Q: The target is a short-chain dehydrogenase from bacteria, possibly one domain of a larger protein, and the binder is a 71-residue minibinder.
Target sequence: MFDINAITSQEGRVAIVTGANVGLGFSTTHTLAKNGATVVMACRNADKANSAIAELKKNLPDADLVFMPLDLSDLKSVKRFAEQFLEQFDRLDLLINNAGVMVPPYQKTVDGFELQMGANYFGHFLLTSLLLPLLEKTGNARIVNLSSIAHRNGKIHFDDMHFEKRYSKMEAYGQSKLAMLMFSYELSRRLKEQGYSTIAVAAHPGVANTALSRYLPKPMIALLTPVAGLLLSSPEEGALPQIYAAVGEDIESGDYLGPNGFNEMRGKQPVKVKPRPHALDTEVSGRLWEVSLELTGAHYFD
Starting binder: QYELYKNAYDRLKGVKRKRTEEFIEDMEDNPDSDSDEERKRKIQKHEDFVGFMNFLIGLFREMLEKLEAAR

Folding the sequences together gives this model.
Amino acid sequence: MFDINAITSQEGRVAIVTGANVGLGFSTTHTLAKNGATVVMACRNADKANSAIAELKKNLPDADLVFMPLDLSDLKSVKRFAEQFLEQFDRLDLLINNAGVMVPPYQKTVDGFELQMGANYFGHFLLTSLLLPLLEKTGNARIVNLSSIAHRNGKIHFDDMHFEKRYSKMEAYGQSKLAMLMFSYELSRRLKEQGYSTIAVAAHPGVANTALSRYLPKPMIALLTPVAGLLLSSPEEGALPQIYAAVGEDIESGDYLGPNGFNEMRGKQPVKVKPRPHALDTEVSGRLWEVSLELTGAHYFD
Amino acid sequence: QYELYKNAYDRLKGVKRKRTEEFIEDMEDNPDSDSDEERKRKIQKHEDFVGFMNFLIGLFREMLEKLEAAR
């Protein structure tokens, strides 16, 4: 059983948490820093990041927290972040690809990507490629990739990945989170093939109460109220699977972690779970990998 | 807990069906009264609604299937 209060010391370890200033990223940062890790908070907004640091230090005055700007929707920002990080740090033990945009109005990034696919997936794909040499040099490093229950309905739209013909907020979100899960599995296979000690692990937070209430019309919230307490989690509870993925002693490459509750919606104990079968399709995930190399200019294993 | 999930599932399907019928009727009843931009906005709003409903309906279908399998 995973016990958040009995985590092995993280002293001397360096972690990057994307989207660290709010929600799941904030909770993950708190736990890692509480246990002695240096945490690089990779976020867009310096003011929000500094406010998060000040809040964390109220309870953790000796925490080692560093803000570095990162905009995952902008591949140039990803490259600058990686360069800045590699100039300041000579180790990286944990890369937590946590940041995500959920269900915005249609937008394209500066690189021409639909926003959810760009920020949630392509940005992390490139970031990981740039940091992988240091992760492997460090030894026994982990890459934790955040997916979602939304992957279950996801599909990779190779003929229109950027939803230029029609846009559905939820379908685009599902595509981006399926891509993250497929990426985690494909990366795990390639790391093993190359003999790397670095592992890739995926996690999902279940369904957080704040996410549904923020994005559902009020009549639908009323329909769900009788079951909401059974199905929805807090941000702290939702962060448990990714924390377990990051620091659990029984975690193996290619693992997928989620809540232990009914249908993986919530739970106080993170556990190893199975995806929908289509997330395991190696023809699709291999094709996605090749397209991702082309669209981002990333290089792996060179 | 089966009955609660079944009620939510049935109501979500009903709401999706009713709102889709209303959308189709609105688009047919007002073919020339909307600008091209207004029609695009209405279509986008409907697509977003259908996407959310399909996600929720899928979750409840899966939960009901698990409860039925546990009998």
What is this protein, and what does the binder hold on to?

A: Short-chain dehydrogenases are enzymes that typically use a nicotinamide cofactor to move electrons to or from their substrates. The modelled site is mostly greasy: target residues M170, M220, L223, L224, V227, L231 and F262 form much of it. Around them lie charged and polar residues, including R152, R166, K169, N263 and R276. The binder covers this with two helices. Helix 2 does most of the work, with F52, F55, F60 and M63 on the greasy surface and D48 and E62 facing positive charge. Helix 1 adds Y5 and R11.

Q: How far can we trust what follows?

A: As prediction only. The structures are computed, and so is every verdict on binding, which reflects how a structure prediction model rates the modelled interface; nothing here is measured.

Q: The starting design is the current lead. The first round makes one mutation on helix 2, M63F. What happens?

A: Predicted affinity decreases sharply, so the lead stays as it is. M63 lies against the target's L231, F262 and N263, and the model cannot place F63 with confidence. Both side chains are greasy, so polarity is not the issue; perhaps the flexible methionine suits this spot better than a rigid ring.

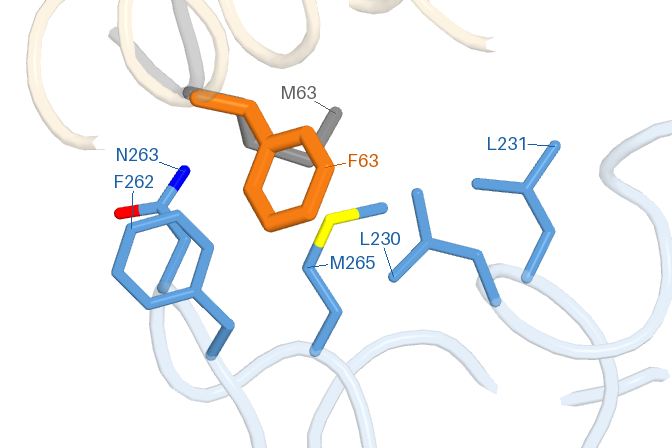
Close-up of the binder's M63F, with the old side chain in gray, the new one in orange and the target's L230, L231, F262, N263 and M265 in blue. These views use one predicted model apiece and draw its polar contacts as dashes; the description keeps to bonds found in a majority of the models.

Q: The next round combines R11E/L12A on helix 1 with F55T on helix 2. How does the trio do?

A: Predicted affinity decreases plainly, and the trio is dropped. E11 still rests on the target's L223, while A12 keeps only a light touch there. T55 holds on to M170 but loses the I149 and A150 contacts that F55 makes. The smaller side chains at 12 and 55 probably give up greasy contact, but the round cannot say which mutation does the harm.

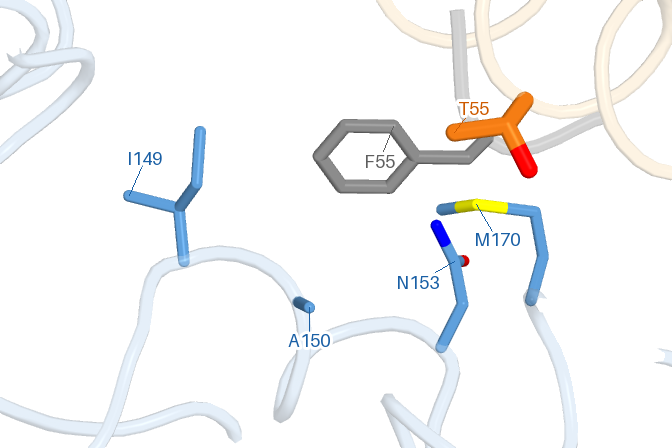
Close-up of the binder's F55T, with the target's I149, A150, N153 and M170.

Q: Now M53V, a single mutation on helix 2. Does it matter?

A: Hardly: predicted affinity is essentially unchanged, and M53 stays in the lead. Either side chain sits against the target's M220. Both are nonpolar, which may be why the swap is neutral.

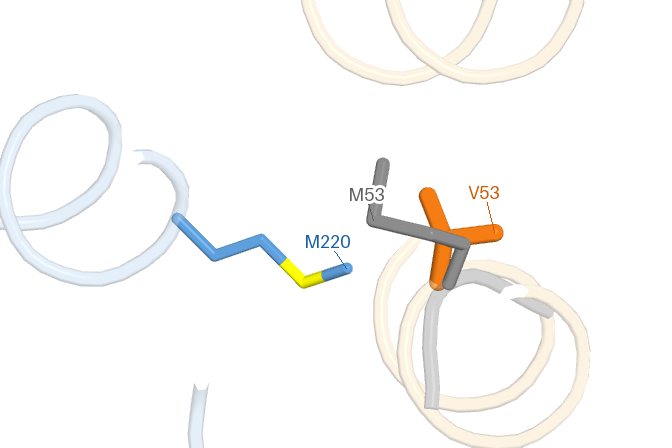
Close-up of the binder's M53V beside the target's M220.

Q: A8I goes into helix 1. A8 has no steady contact with the target. What does isoleucine do?

A: Predicted affinity increases, and A8I joins the current lead. I8 reaches the target's V227, which the shorter alanine does not. Extra greasy surface against a greasy residue is the likely reason, and as the only mutation in the round, it can take the credit.

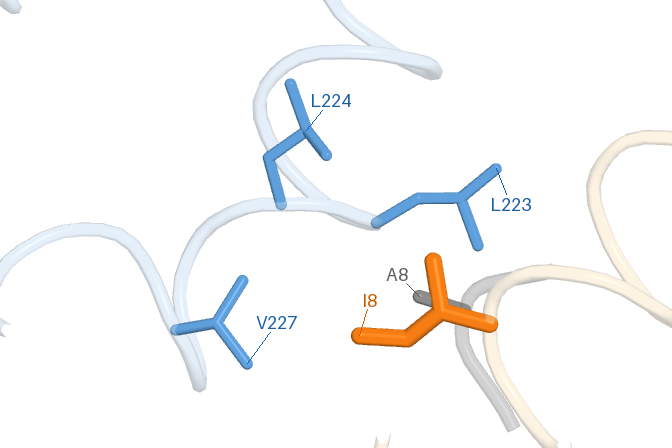
Close-up of the binder's A8I, with the target's L223, L224 and V227.

Q: Three mutations go onto that lead: L12F/K13R on helix 1 and E47N on helix 2. What is the verdict?

A: Predicted affinity increases again, and all three are carried forward. F12 spreads over the target's M220, L223 and L224, where L12 meets only L223. R13, like K13, has no steady contact. N47 still lies against R166 but gives up the salt bridge made by E47, and D48 loses its salt bridge with K169. The wider contact at 12 plausibly outweighs those lost charge pairs, though the gain belongs to the set.

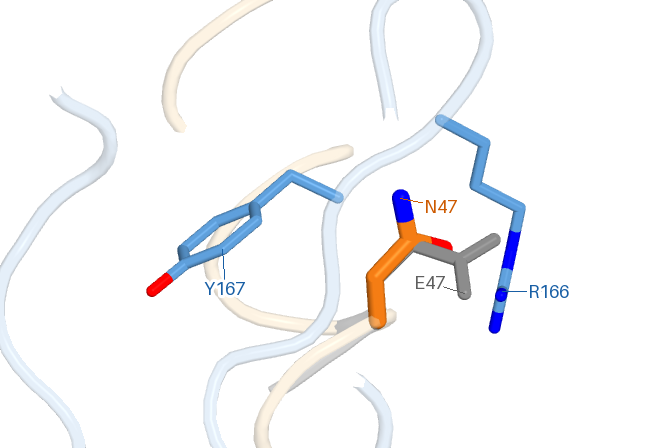
Close-up of the binder's E47N, with the target's R166 and Y167.

Q: Then F12G tests position 12 by itself. The result?

A: Predicted affinity decreases sharply, and F12 stays. Glycine has no side chain to cover M220, L223 and L224, and the model no longer places residue 12 confidently. Losing that greasy contact is the likely cause, and glycine may also loosen the helix.

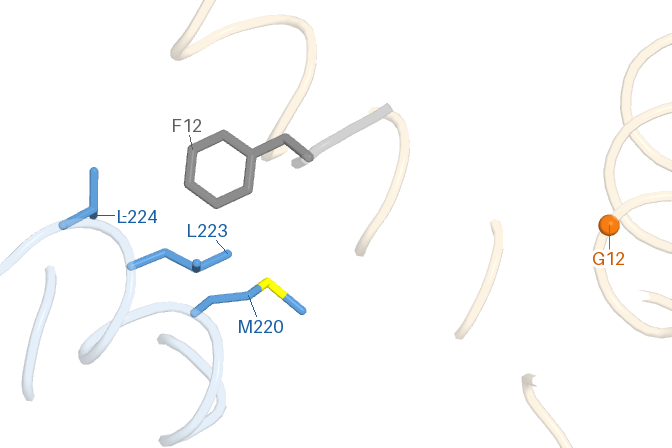
Close-up of the binder's F12G, laid onto the earlier design's pose, with the target's M220, L223 and L224.

Q: And F12I/D48I, one mutation on each helix?

A: Another sharp decrease in predicted affinity, so neither is kept. The model loses confidence in where both residues sit. D48 had hydrogen-bonded to the backbone of the target's K169, something isoleucine's side chain cannot do. I12 is greasy but lacks the aromatic ring. The blame may fall on either or both.

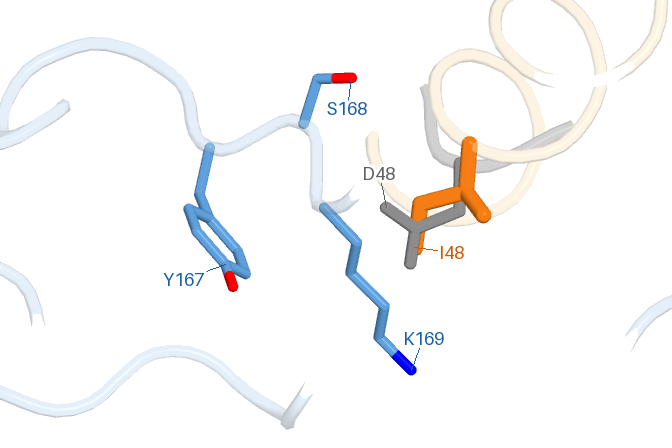
Close-up of the binder's D48I, with the target's Y167, S168 and K169.

Q: F55L is a lone change on helix 2, from one greasy side chain to another. How does it fare?

A: Predicted affinity decreases sharply, and F55 remains. L55 keeps M170 but loses I149 and A150. D48 regains its salt bridge with K169, yet that does not rescue the design. The smaller, non-aromatic side chain probably covers too little of this patch.

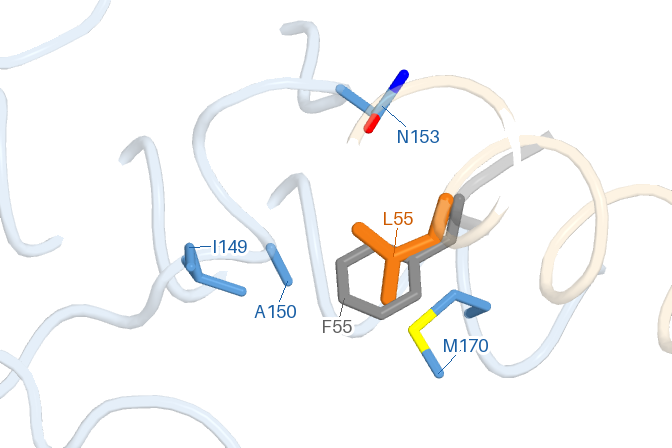
Close-up of the binder's F55L, with the target's I149, A150, N153 and M170.

Q: R11K keeps the positive charge on helix 1. Is anything different?

A: Not much: predicted affinity holds steady, and the lead keeps R11. Both side chains lie along the target's L223, so the two seem interchangeable here. The D48 salt bridge with K169 appears again, without a visible benefit.

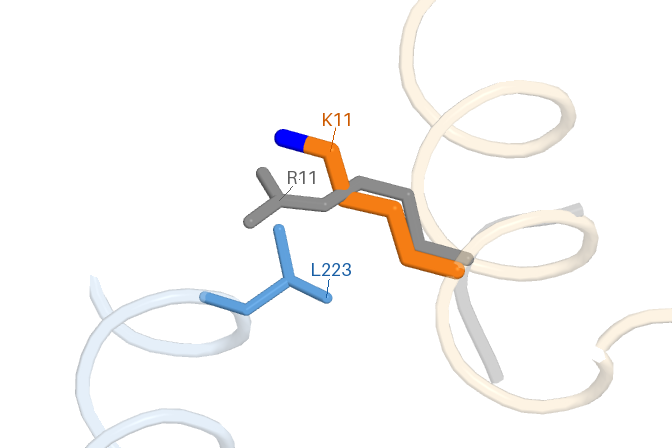
Close-up of the binder's R11K beside the target's L223.

Q: G58S/A70M places two mutations on helix 2, where neither original residue has a steady contact. What comes of it?

A: Predicted affinity stays about level, and the pair is not adopted. S58 gains a hydrogen bond to the target's N153, while M70 still finds no steady partner. The contacts do not explain why the new bond brings no gain.

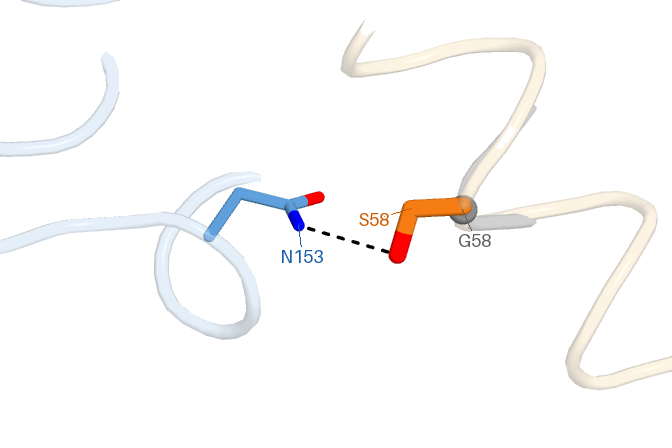
Close-up of the binder's G58S beside the target's N153.

Q: Q1M/R11K pairs the binder's first residue with position 11. What is the effect?

A: No real change in predicted affinity, so the lead stands. M1 gains contact with the target's L230 and K11 stays on L223, but F12 loses M220 and L56 loses L216. These gains and losses may roughly cancel.

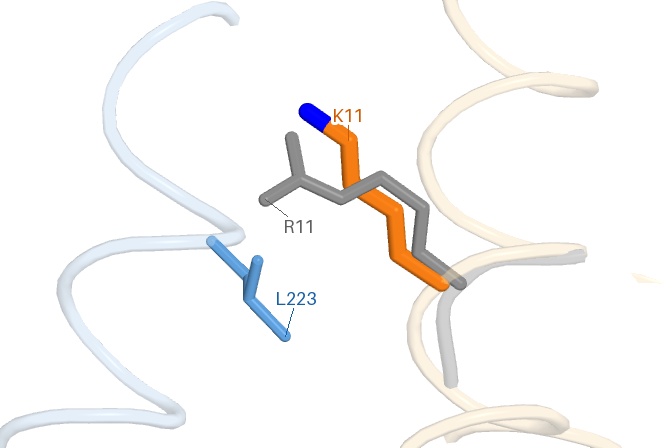
Close-up of the binder's R11K from the Q1M/R11K pair, with the target's L223.

Q: E25K/M53A comes next, with E25 on helix 1 away from any steady contact. How does it score?

A: Predicted affinity increases, and both mutations enter the current lead. K25 also has no steady contact. A53 only grazes M220, but F49 and F52 now reach the target's P217, and F52 also gains M220 while leaving Y215. The smaller side chain at 53 may let those neighbouring rings settle closer, but the pair is untested separately.

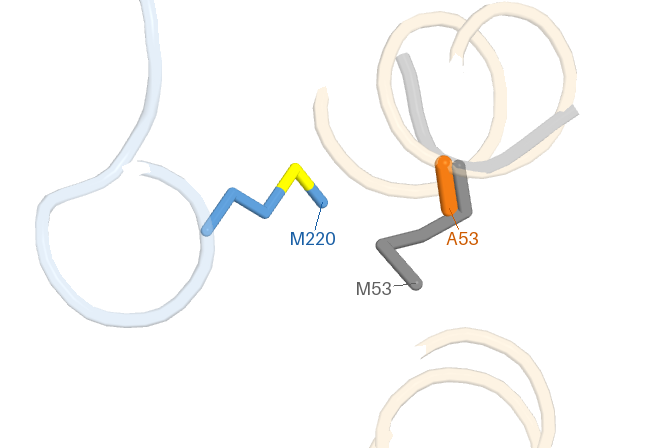
Close-up of the binder's M53A beside the target's M220.

Q: G58S returns, this time alone and on the newer lead. Any difference?

A: None to speak of: predicted affinity is flat, and G58 stays. S58 again forms the hydrogen bond to N153. One more polar contact here seems to add little.

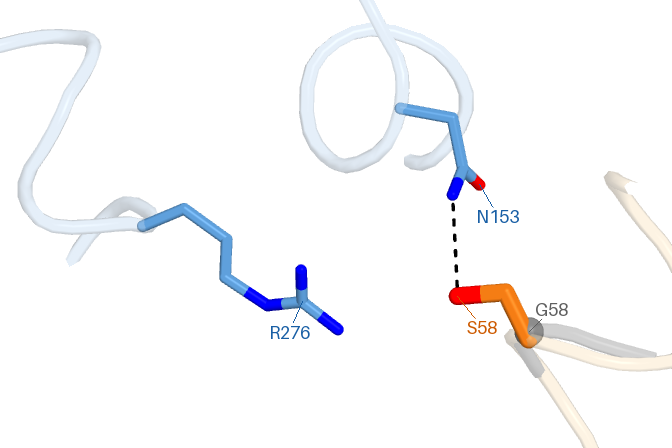
Close-up of the binder's G58S, with the target's N153 and R276.

Q: Q1M/V15L/L64V spans both helices and the binder's first residue. What does this set do?

A: Predicted affinity increases, and the whole set becomes the current lead. L15 packs against the target's P219, where V15 only brushes L223. M1 touches L230 as lightly as Q1 did, and V64, like L64, has no steady contact. The longer side chain at 15 is a plausible contributor, but the set cannot be divided.

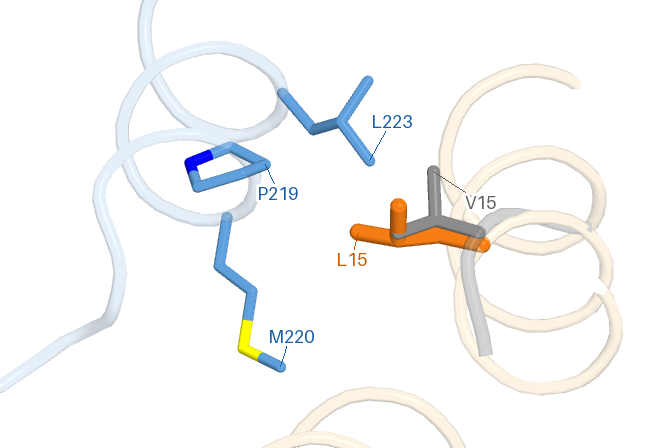
Close-up of the binder's V15L, with the target's P219, M220 and L223.

Q: Which design finishes as the best?

A: This last one. Its predicted affinity is far higher than the starting design's, and the model is confident in its interface. It carries Q1M, A8I, L12F, K13R, V15L, E25K, E47N, M53A and L64V.
Final binder: MYELYKNIYDRFRGLKRKRTEEFIKDMEDNPDSDSDEERKRKIQKHNDFVGFANFLIGLFREMVEKLEAAR

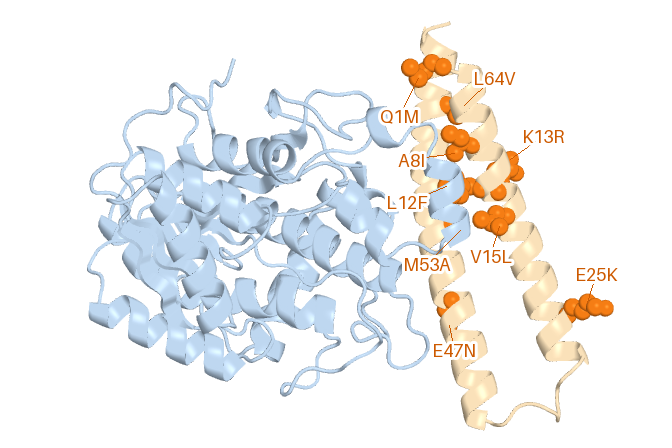
The whole final complex, with the target in pale blue, the binder in pale orange and the side chains that differ from the start as orange spheres.

Q: So what does this target want from a binder?

A: The predictions favor two helices with broad greasy cover and a few well-placed polar groups. On helix 2, keep phenylalanine at 55 for I149, A150 and M170, since leucine alone costs a great deal. Keep methionine at 63, where phenylalanine fares badly. F52 and F60 also cover much of the greasy surface, though neither is tested.

On helix 1, isoleucine at 8 is favored over alanine. At 12, phenylalanine is strongly favored over glycine; its edge over leucine or isoleucine is less certain, because those changes come in combinations. Leucine at 15 looks useful, with the same caution. Position 11 accepts arginine or lysine, while glutamate appears only in a losing trio.

For polar contacts, aspartate at 48 bonds to the backbone of K169, and its replacement by isoleucine appears only in a failed pair. Asparagine at 47 hydrogen-bonds to R166 in the final model, so a salt bridge there does not look essential. E62 pairs with R152 and R276, a sensible match of charges that no round tests. Position 53 tolerates small nonpolar side chains.

What to avoid is shrinking the side chains at 12 and 55, or counting on an added hydrogen bond, as at 58, to raise predicted affinity by itself.